# Fitting a nanobody to UPF0310 protein BSQ44_00510

This site on UPF0310 protein BSQ44_00510, from Pseudomonadota, poses a mixed chemical problem. Hydrophobic side chains near the C-terminus lie among acidic and basic ones, so a binder has to cover nonpolar surface while accommodating charges of both signs.

Target sequence: MAFWMGVASAQHARGGRDGGFAQLGHGKHIAVKSLRKGDWIVYYSPREGMGEGEVVQAFTTIGRVSSDAPYRAEQAMNFNPYRVDVDYLKDARPAPIKPLLDRLRLTRDQGAHWGMVLRGPKHRLDEEDMRLIAEAMGVLVEFESFQD

Starting nanobody (VHH): EVQLVESGGGLVKPGGSLRLSCAASGFTFSDYIMAWFRQAPGKEREFVSAIRKDGGTYYADSVKGRFTISRDNAKNSLYLQMNSLRAEDTAVYYCAAFRRKGPSSFETYWGQGTLVTVSS

The predicted pose of the binder on its target:
């Protein structure tokens, strides 16, 4: 069981939640190749839309990978991204990252440069960080129900 | 009919202790994750502590080392021992029960709450 953070706009993250899937790194296989059934994924969203829009700087969706392996989907005529299916926790609420910066292992040693650590489409998290994020998103008990 | 009834709240001085109890009925207590939440006036309800079916425990950072959660499945009861109480612990404390029903589906029950006031 592994824990992952994807980085995408809030609009993109909600689109995946509504569709029951995750895709990362512009739909490339390498971005989702390591995701396995039972893994957890949370999206961090710096902004509402790609390249523009309201600053969000929050964890926006969280769920558990439900497909055994990545698959190709047809999203548009010339765009067939790789995806995994995700069972999203529907009661999760967005959680700002700033109150968590000193507590997350991902960011606590980065000082003012914490934003640089979040560059790139996907990051591995430890379980402690995922638990802290799930708590901040109001779904800690739901997250823990899968550890029994 | 599911019931969760909290007791043991009251007025206590800073540094004092209280023990909360939650009596459960109407469901199979041992099948549920049990938890305490609290809500201070004007704030959102926040997580305090949880205890899994296997006895594993979790605490919010603000209470770790001061509060101890426990359960007695034979008595259908959940407990919270609160030590070294602070003014910031003043809130209505809620007992909650959680069970997973499916991959994204959960069954949740809430008690009515018990008031804890920490004041000199």
């Amino acid at each position: 069981m592994a824990f992952w953070m994807g980085v995408a706009s809030a609009q993109h993250a909600r689109g995946g939640r509504d569709g029951g899937f995750a895709q990362l790194g512009h739909g490339k296989h390498i971005a989702v190749k390591s995701l396995r059934k039972g893994d957890w994924i949370v999206y961090y969203s710096p902004r509402e839309g790609m390249g523009e829009g309201e600053v969000v700087q929050a964890f926006t969706t969280i769920g558990r990978v439900s497909s055994d392996a990545p698959y190709r989907a047809e999203q548009a005529m010339n765009f067939n991204p790789y995806r995994v299916d995700v069972d999203y926790l529907k009661d999760a609420r967005p959680a700002p990252i700033k109150p968590l910066l000193d507590r997350l292992r991902l960011t606590r040693d980065q000082g003012a440069h914490w934003g640089m650590v979040l560059r790139g489409p996907k990051h591995r998290l430890d379980e402690e960080d995922m638990r802290l994020i799930a708590e901040a998103m109001g779904v800690l008990v739901e997250f823990e129900s899968f550890q029994d | 009919e599911v019931q969760l009834v909290e007791s043991g709240g009251g007025l206590v001085k800073p540094g004092g202790s209280l023990r909360l109890s939650c009596a459960a009925s109407g469901f199979t207590f041992s099948d549920y994750i049990m938890a305490w939440f609290r809500q201070a006036p004007g704030k959102e309800r926040e997580f305090v502590s949880a205890i899994r079916k296997d006895g594993g425990t979790y605490y919010a950072d603000s209470v770790k080392g001061r509060f101890t959660i426990s359960r007695d499945n034979a008595k259908n009861s959940l407990y919270l021992q609160m030590n070294s109480l602070r003014a910031e612990d003043t809130a209505v404390y809620y007992c909650a029960a959680f069970r997973r029903k499916g991959p994204s589906s959960f069954e949740t029950y809430w008690g009515q709450g018990t008031l804890v006031t920490v004041s000199s």

All structures and binding effects here are computed, not measured in a laboratory. Numbering is sequential along each chain and follows no antibody scheme.

## 1. P103H

Binder Pro103, in CDR3, rests against target Asp87. If the binder takes on P103H, its engagement will likely be impaired, so the starting design remains the current lead.

Histidine only grazes target Asp87 and Phe146, and binder Ser104 loses its hydrogen bond to the target's Tyr88 backbone. The loop may shift, but these contacts don't establish the cause.

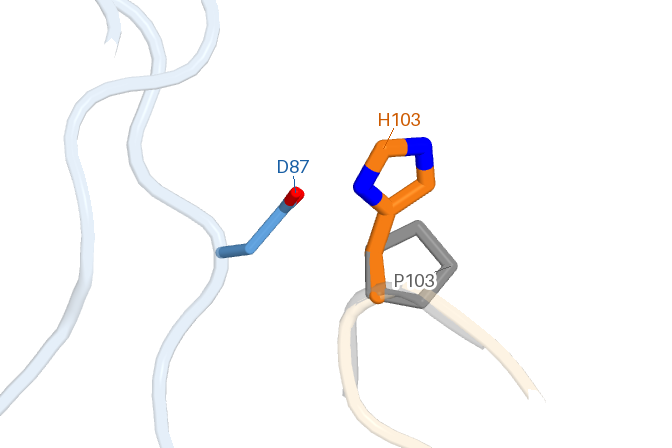
P103H beside target Asp87, with the old side chain gray, the new one orange and the target blue. Throughout, dashed lines are the polar contacts of just the one model drawn; only those that persist from model to model count as bonds in the text.

## 2. I33S and Y58R

Ile33 in CDR1 touches target Val141 and Ser145. Tyr58 in CDR2 lies against target Arg131 and hydrogen-bonds to Glu144. This mutant is predicted to bind far more loosely than the current lead and is dropped.

No reliable pose emerges. Losing nonpolar surface at two positions is a plausible cause, though neither mutation can be singled out.

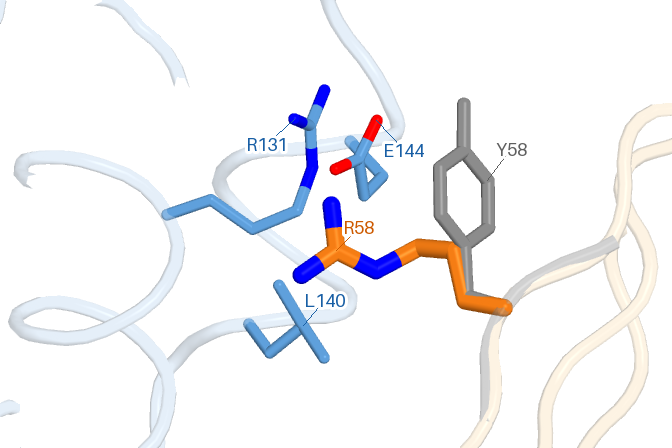
Y58R laid onto the earlier design's pose, with target Arg131, Leu140 and Glu144.

## 3. K53R and G56K

In CDR2, Lys53 touches the target's terminal Asp148, while Gly56 has no steady partner. The predicted effect of the pair is positive, and this mutant becomes the current lead.

Arg53 adds a salt bridge and a backbone hydrogen bond to Asp148, and binder Ile33 reaches target Glu144. These gains may outweigh the costs: binder Lys56 and Lys64 sit near target Arg131 and Arg103, respectively, and binder Ser104 loses its hydrogen bond. Neither mutation is tested alone.

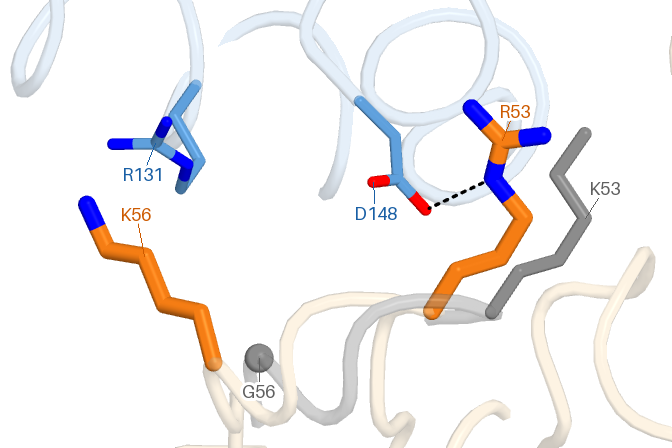
K53R and G56K with target Arg131 and Asp148.

## 4. Y58T and R100F

Binder Tyr58 spans target Arg131 and Glu144, and Arg100 in CDR3 leans on target Phe146. Where both are replaced, modelled affinity falls sharply, so the current lead stays.

The binder cannot be placed with confidence. Threonine may offer too little nonpolar surface, or phenylalanine may fit CDR3 poorly.

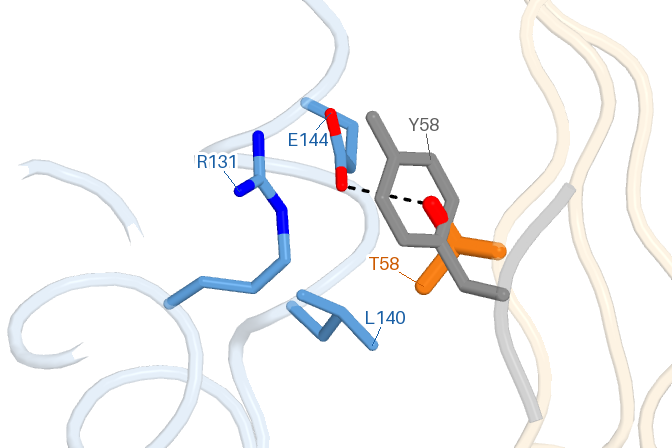
Y58T with target Arg131, Leu140 and Glu144.

## 5. Y58F and P103G

Binder Tyr58 hydrogen-bonds to target Glu144, and binder Pro103 contacts target Asp87. With both mutations, engagement will likely be enhanced, and the pair is carried forward.

Phe58 still covers target Arg131 and Glu144, so the hydroxyl looks dispensable. Gly103 hardly meets the target, but binder Ser104 now touches Asp87, and binder Arg100 contacts target Ser145 and hydrogen-bonds to its backbone. Framework Phe47 and Asp61 lose packing against target Glu135 and Arg103, respectively. CDR3 may settle better, although the credit cannot be divided.

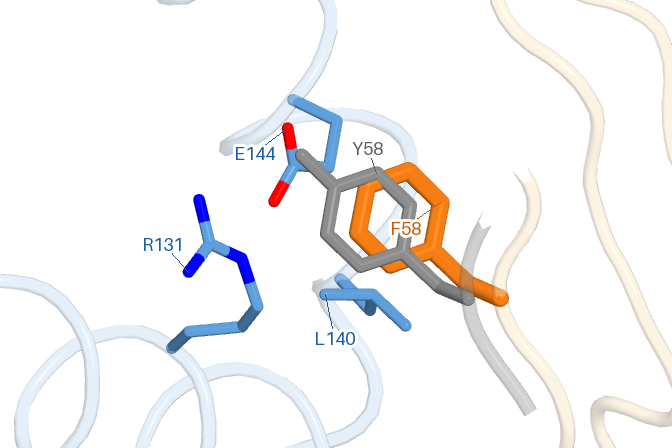
Y58F with target Arg131, Leu140 and Glu144.

## 6. F58L

The ring of binder Phe58 lies against target Arg131 and Glu144. The leucine mutant is predicted to be on par with the current lead and is not kept.

Leu58 retains only the Glu144 contact, suggesting that a smaller hydrophobic side chain is enough.

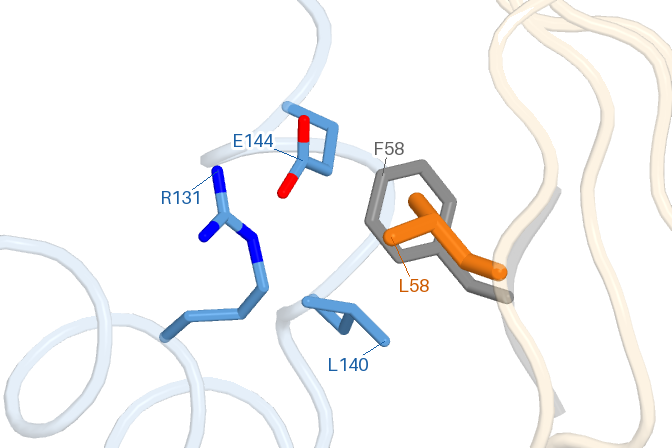
F58L with target Arg131, Leu140 and Glu144.

## 7. R100S

Binder Arg100 touches target Ser145 and Phe146 and hydrogen-bonds to the Ser145 backbone. The computed effect of R100S is negative, so arginine stays.

Ser100 reaches only Phe146. A small polar side chain probably covers this end of the target helix less well.

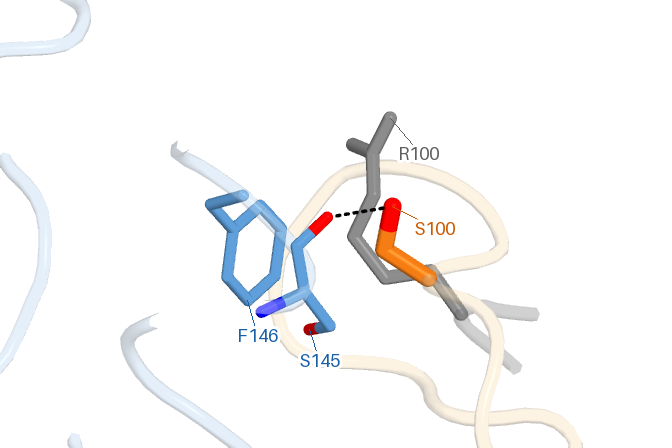
R100S with target Ser145 and Phe146.

## 8. S104K

Ser104 in CDR3 sits against target Asp87. Where S104K is made, predicted affinity is preserved, and the current lead is unchanged.

Lys104 touches Asp87 without forming a salt bridge, and binder Phe47 and Asp61 regain their lost packing. An opposite charge nearby may offer little when both groups can stay hydrated.

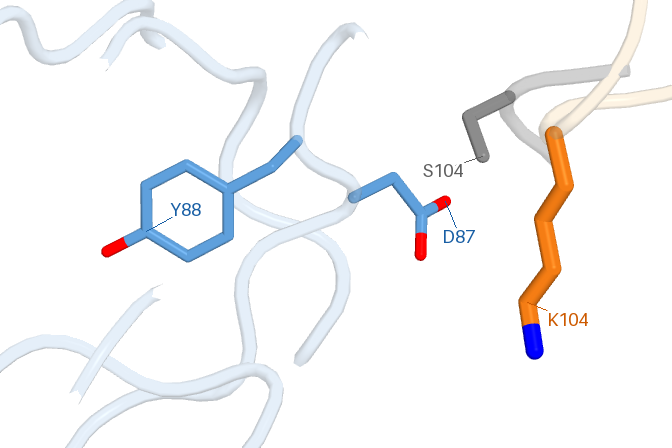
S104K with target Asp87 and Tyr88.

## 9. G103A

Binder Gly103 only brushes target Asp87 and Phe146. If it becomes alanine, engagement will likely be preserved. Glycine is retained.

Ala103 meets Asp87 and the same framework contacts return, while binder Arg100 loses both its packing and its hydrogen bond with target Ser145. The gains and losses may cancel.

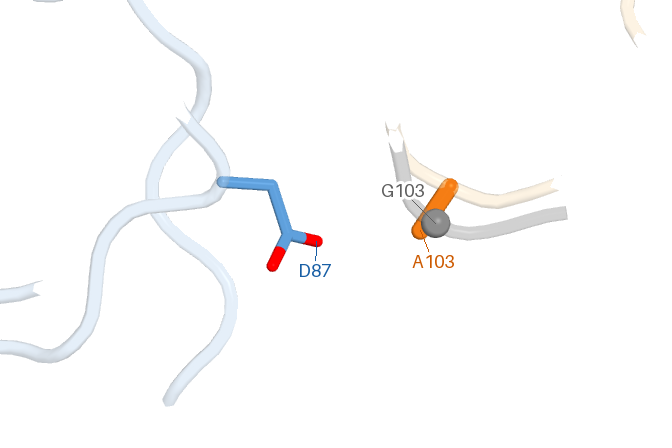
G103A with target Asp87.

## 10. K56Y and F58E

Binder Lys56 sits near the like charge of target Arg131, while binder Phe58 covers Arg131 and Glu144. The mutant is expected to bind far more loosely than the current lead and is discarded.

Tyr56 makes only glancing contact. Glu58 forms a salt bridge with Arg131 but also approaches the negative Glu144, and binder Arg52 loses its salt bridge to target Asp148. A charge between opposite charges probably substitutes poorly for nonpolar packing, though K56Y may share the blame.

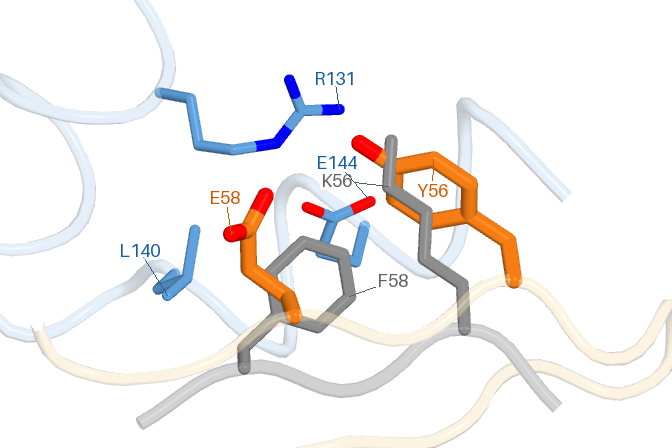
F58E and K56Y with target Arg131, Leu140 and Glu144.

## 11. A50V and G103H

Ala50 in CDR2 scarcely reaches target Val141, and binder Gly103 skims target Asp87 and Phe146. The predicted effect is neutral, and neither mutation is kept.

Val50 now contacts Val141, but binder Ile33 lets go of it. Likewise, His103 takes over the Asp87 contact from binder Ser104, so contacts seem to be traded. Binder Lys56 also no longer sits near target Arg131. Given mutant 1, histidine's effect at 103 may depend on its surroundings.

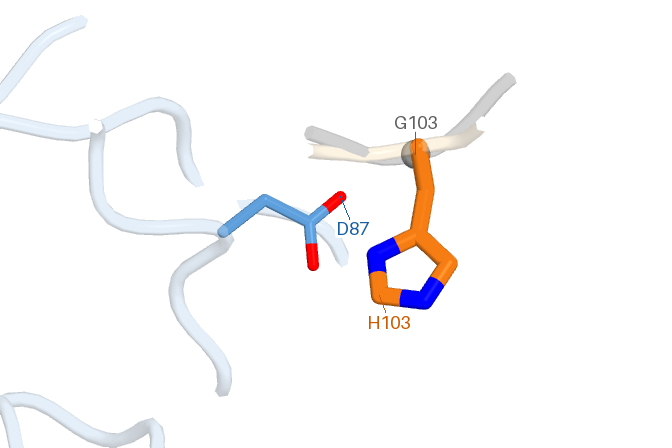
G103H with target Asp87.

## 12. F98I and S104Y

In CDR3, Phe98 presses on target Val141 and Ser104 touches target Asp87. With both replaced, modelled affinity slips, and the current lead stands.

Ile98 still reaches Val141, Tyr104 adds a hydrogen bond to Asp87, and binder Phe47 and Asp61 regain packing. The contacts don't explain the decline. Isoleucine might fill the space less well than a ring, but that change is not isolated.

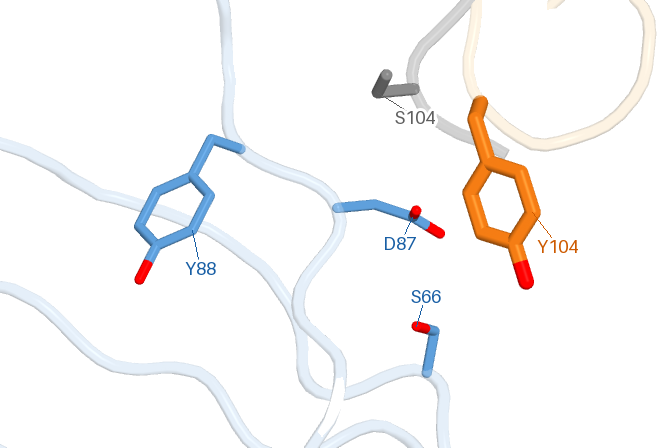
S104Y with target Ser66, Asp87 and Tyr88.

## 13. F58V

Here a short, branched side chain replaces binder Phe58, which contacts target Arg131 and Glu144. Predicted binding is about level with the current lead, which keeps phenylalanine.

Like leucine, valine touches only Glu144. Nonpolar character appears to matter more here than size or aromaticity.

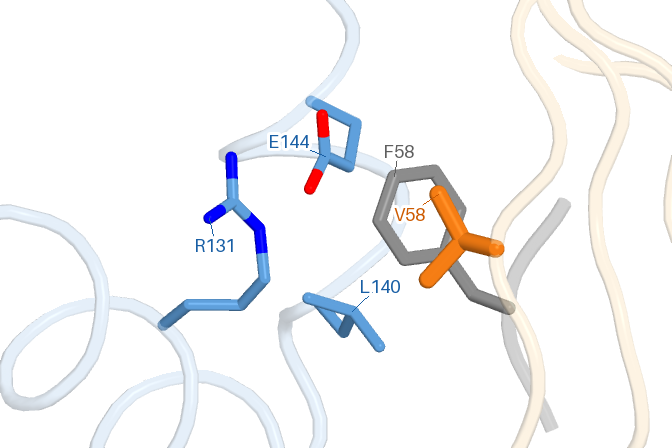
F58V with target Arg131, Leu140 and Glu144.

## 14. R100P

Binder Arg100 lies along target Ser145 and Phe146, hydrogen-bonding to the Ser145 backbone. If the binder takes on R100P, engagement will likely be enhanced, making this the current lead.

Pro100 packs against both residues without the hydrogen bond, while binder Ser104 leaves target Asp87. Unlike serine, proline keeps the coverage, and its ring may also steady CDR3 in a suitable shape.

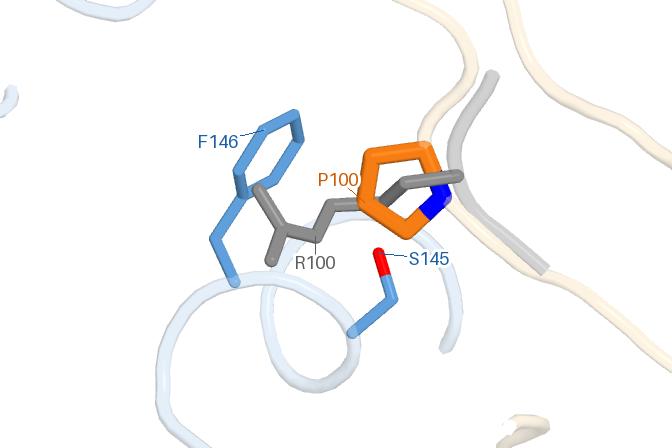
R100P with target Ser145 and Phe146.

## 15. I33L and D54E

Binder Ile33 touches target Val141, Glu144 and Ser145. Asp54 in CDR2 makes a backbone hydrogen bond to target Asp148 despite their like charges. This mutant is predicted to bind far more loosely and is dropped.

Leu33 misses Val141, and Glu54 loses the hydrogen bond while staying near the negative charge. Binder Ser104 regains target Asp87, apparently to little benefit. Either mutation could be responsible, conservative as both look.

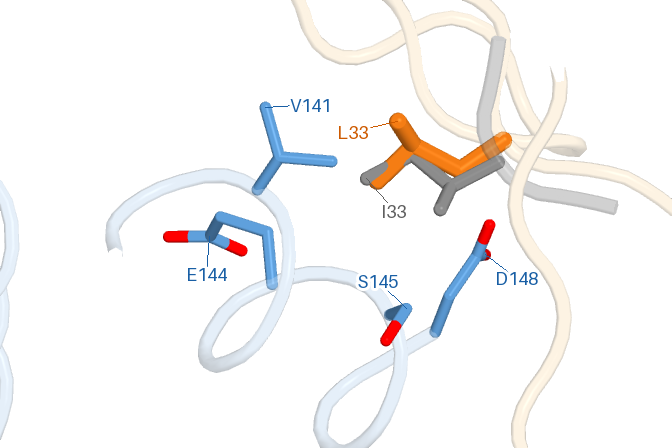
I33L with target Val141, Glu144, Ser145 and Asp148.

## 16. I33V

This mutation trims one carbon from binder Ile33, which contacts target Val141, Glu144 and Ser145. Its computed effect is neutral, and isoleucine stays.

Val33 gives up Glu144 but holds Val141 and Ser145, and binder Asp54 gains packing against target Asp148. Valine shares isoleucine's beta branch, which may help preserve the Val141 contact.

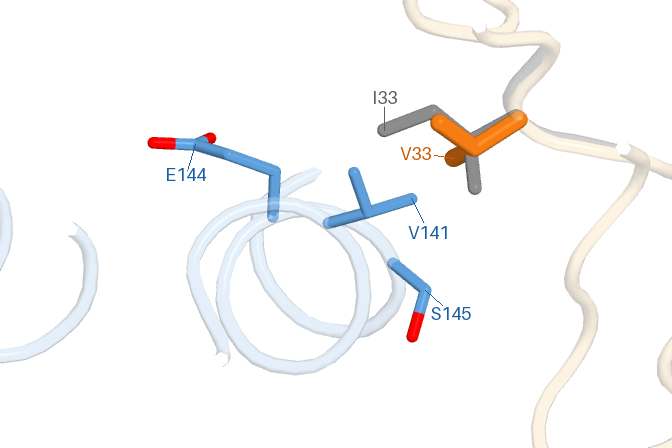
I33V with target Val141, Glu144 and Ser145.

## What this target wants from a binder

The best design is mutant 14, carrying K53R, G56K, Y58F, R100P and P103G. It is predicted to bind far better than the start, with a confidently modelled interface.

Final sequence: EVQLVESGGGLVKPGGSLRLSCAASGFTFSDYIMAWFRQAPGKEREFVSAIRRDGKTFYADSVKGRFTISRDNAKNSLYLQMNSLRAEDTAVYYCAAFRPKGGSSFETYWGQGTLVTVSS

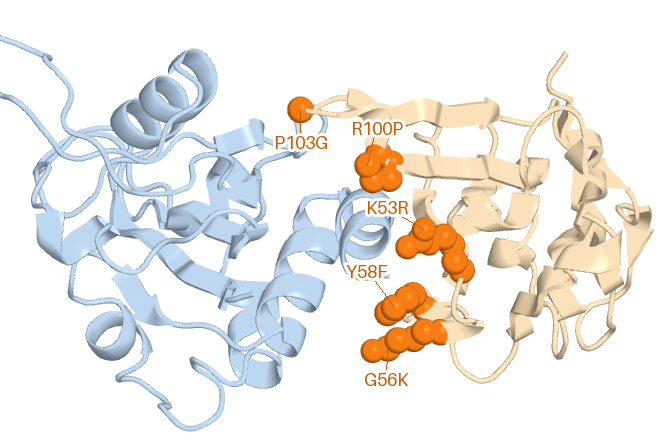
The final complex, with the target pale blue, the binder pale orange and side chains that differ from the start as orange spheres.

The predictions favor a hydrophobic cradle for target Val141, built from binder Ile33, Ala35, Phe37, Phe47 and Phe98. Alongside it, binder Phe106 covers target Leu89, Glu142 and Phe146. Binder position 33 accepts isoleucine or valine, and 58 suits phenylalanine, leucine or valine. Proline does best of the residues tried at 100, against target Ser145 and Phe146. Glycine or alanine serves at 103, and serine or lysine at 104.

Around that core, the favored design sets binder Arg52 and Arg53 against target Asp148, with Arg52 also bridging to target Glu144 and binder Asp54 supplying a backbone hydrogen bond. Framework Glu44 and Asp61 pair with target Arg93 and Arg103, although neither position is varied.

The predictions disfavor serine at 100 and, in the starting design, histidine at 103. With less certainty, because the mutations come in pairs, they also argue against charged or small polar residues at 58, serine or leucine at 33, lengthening Asp54, and giving up the ring at 98.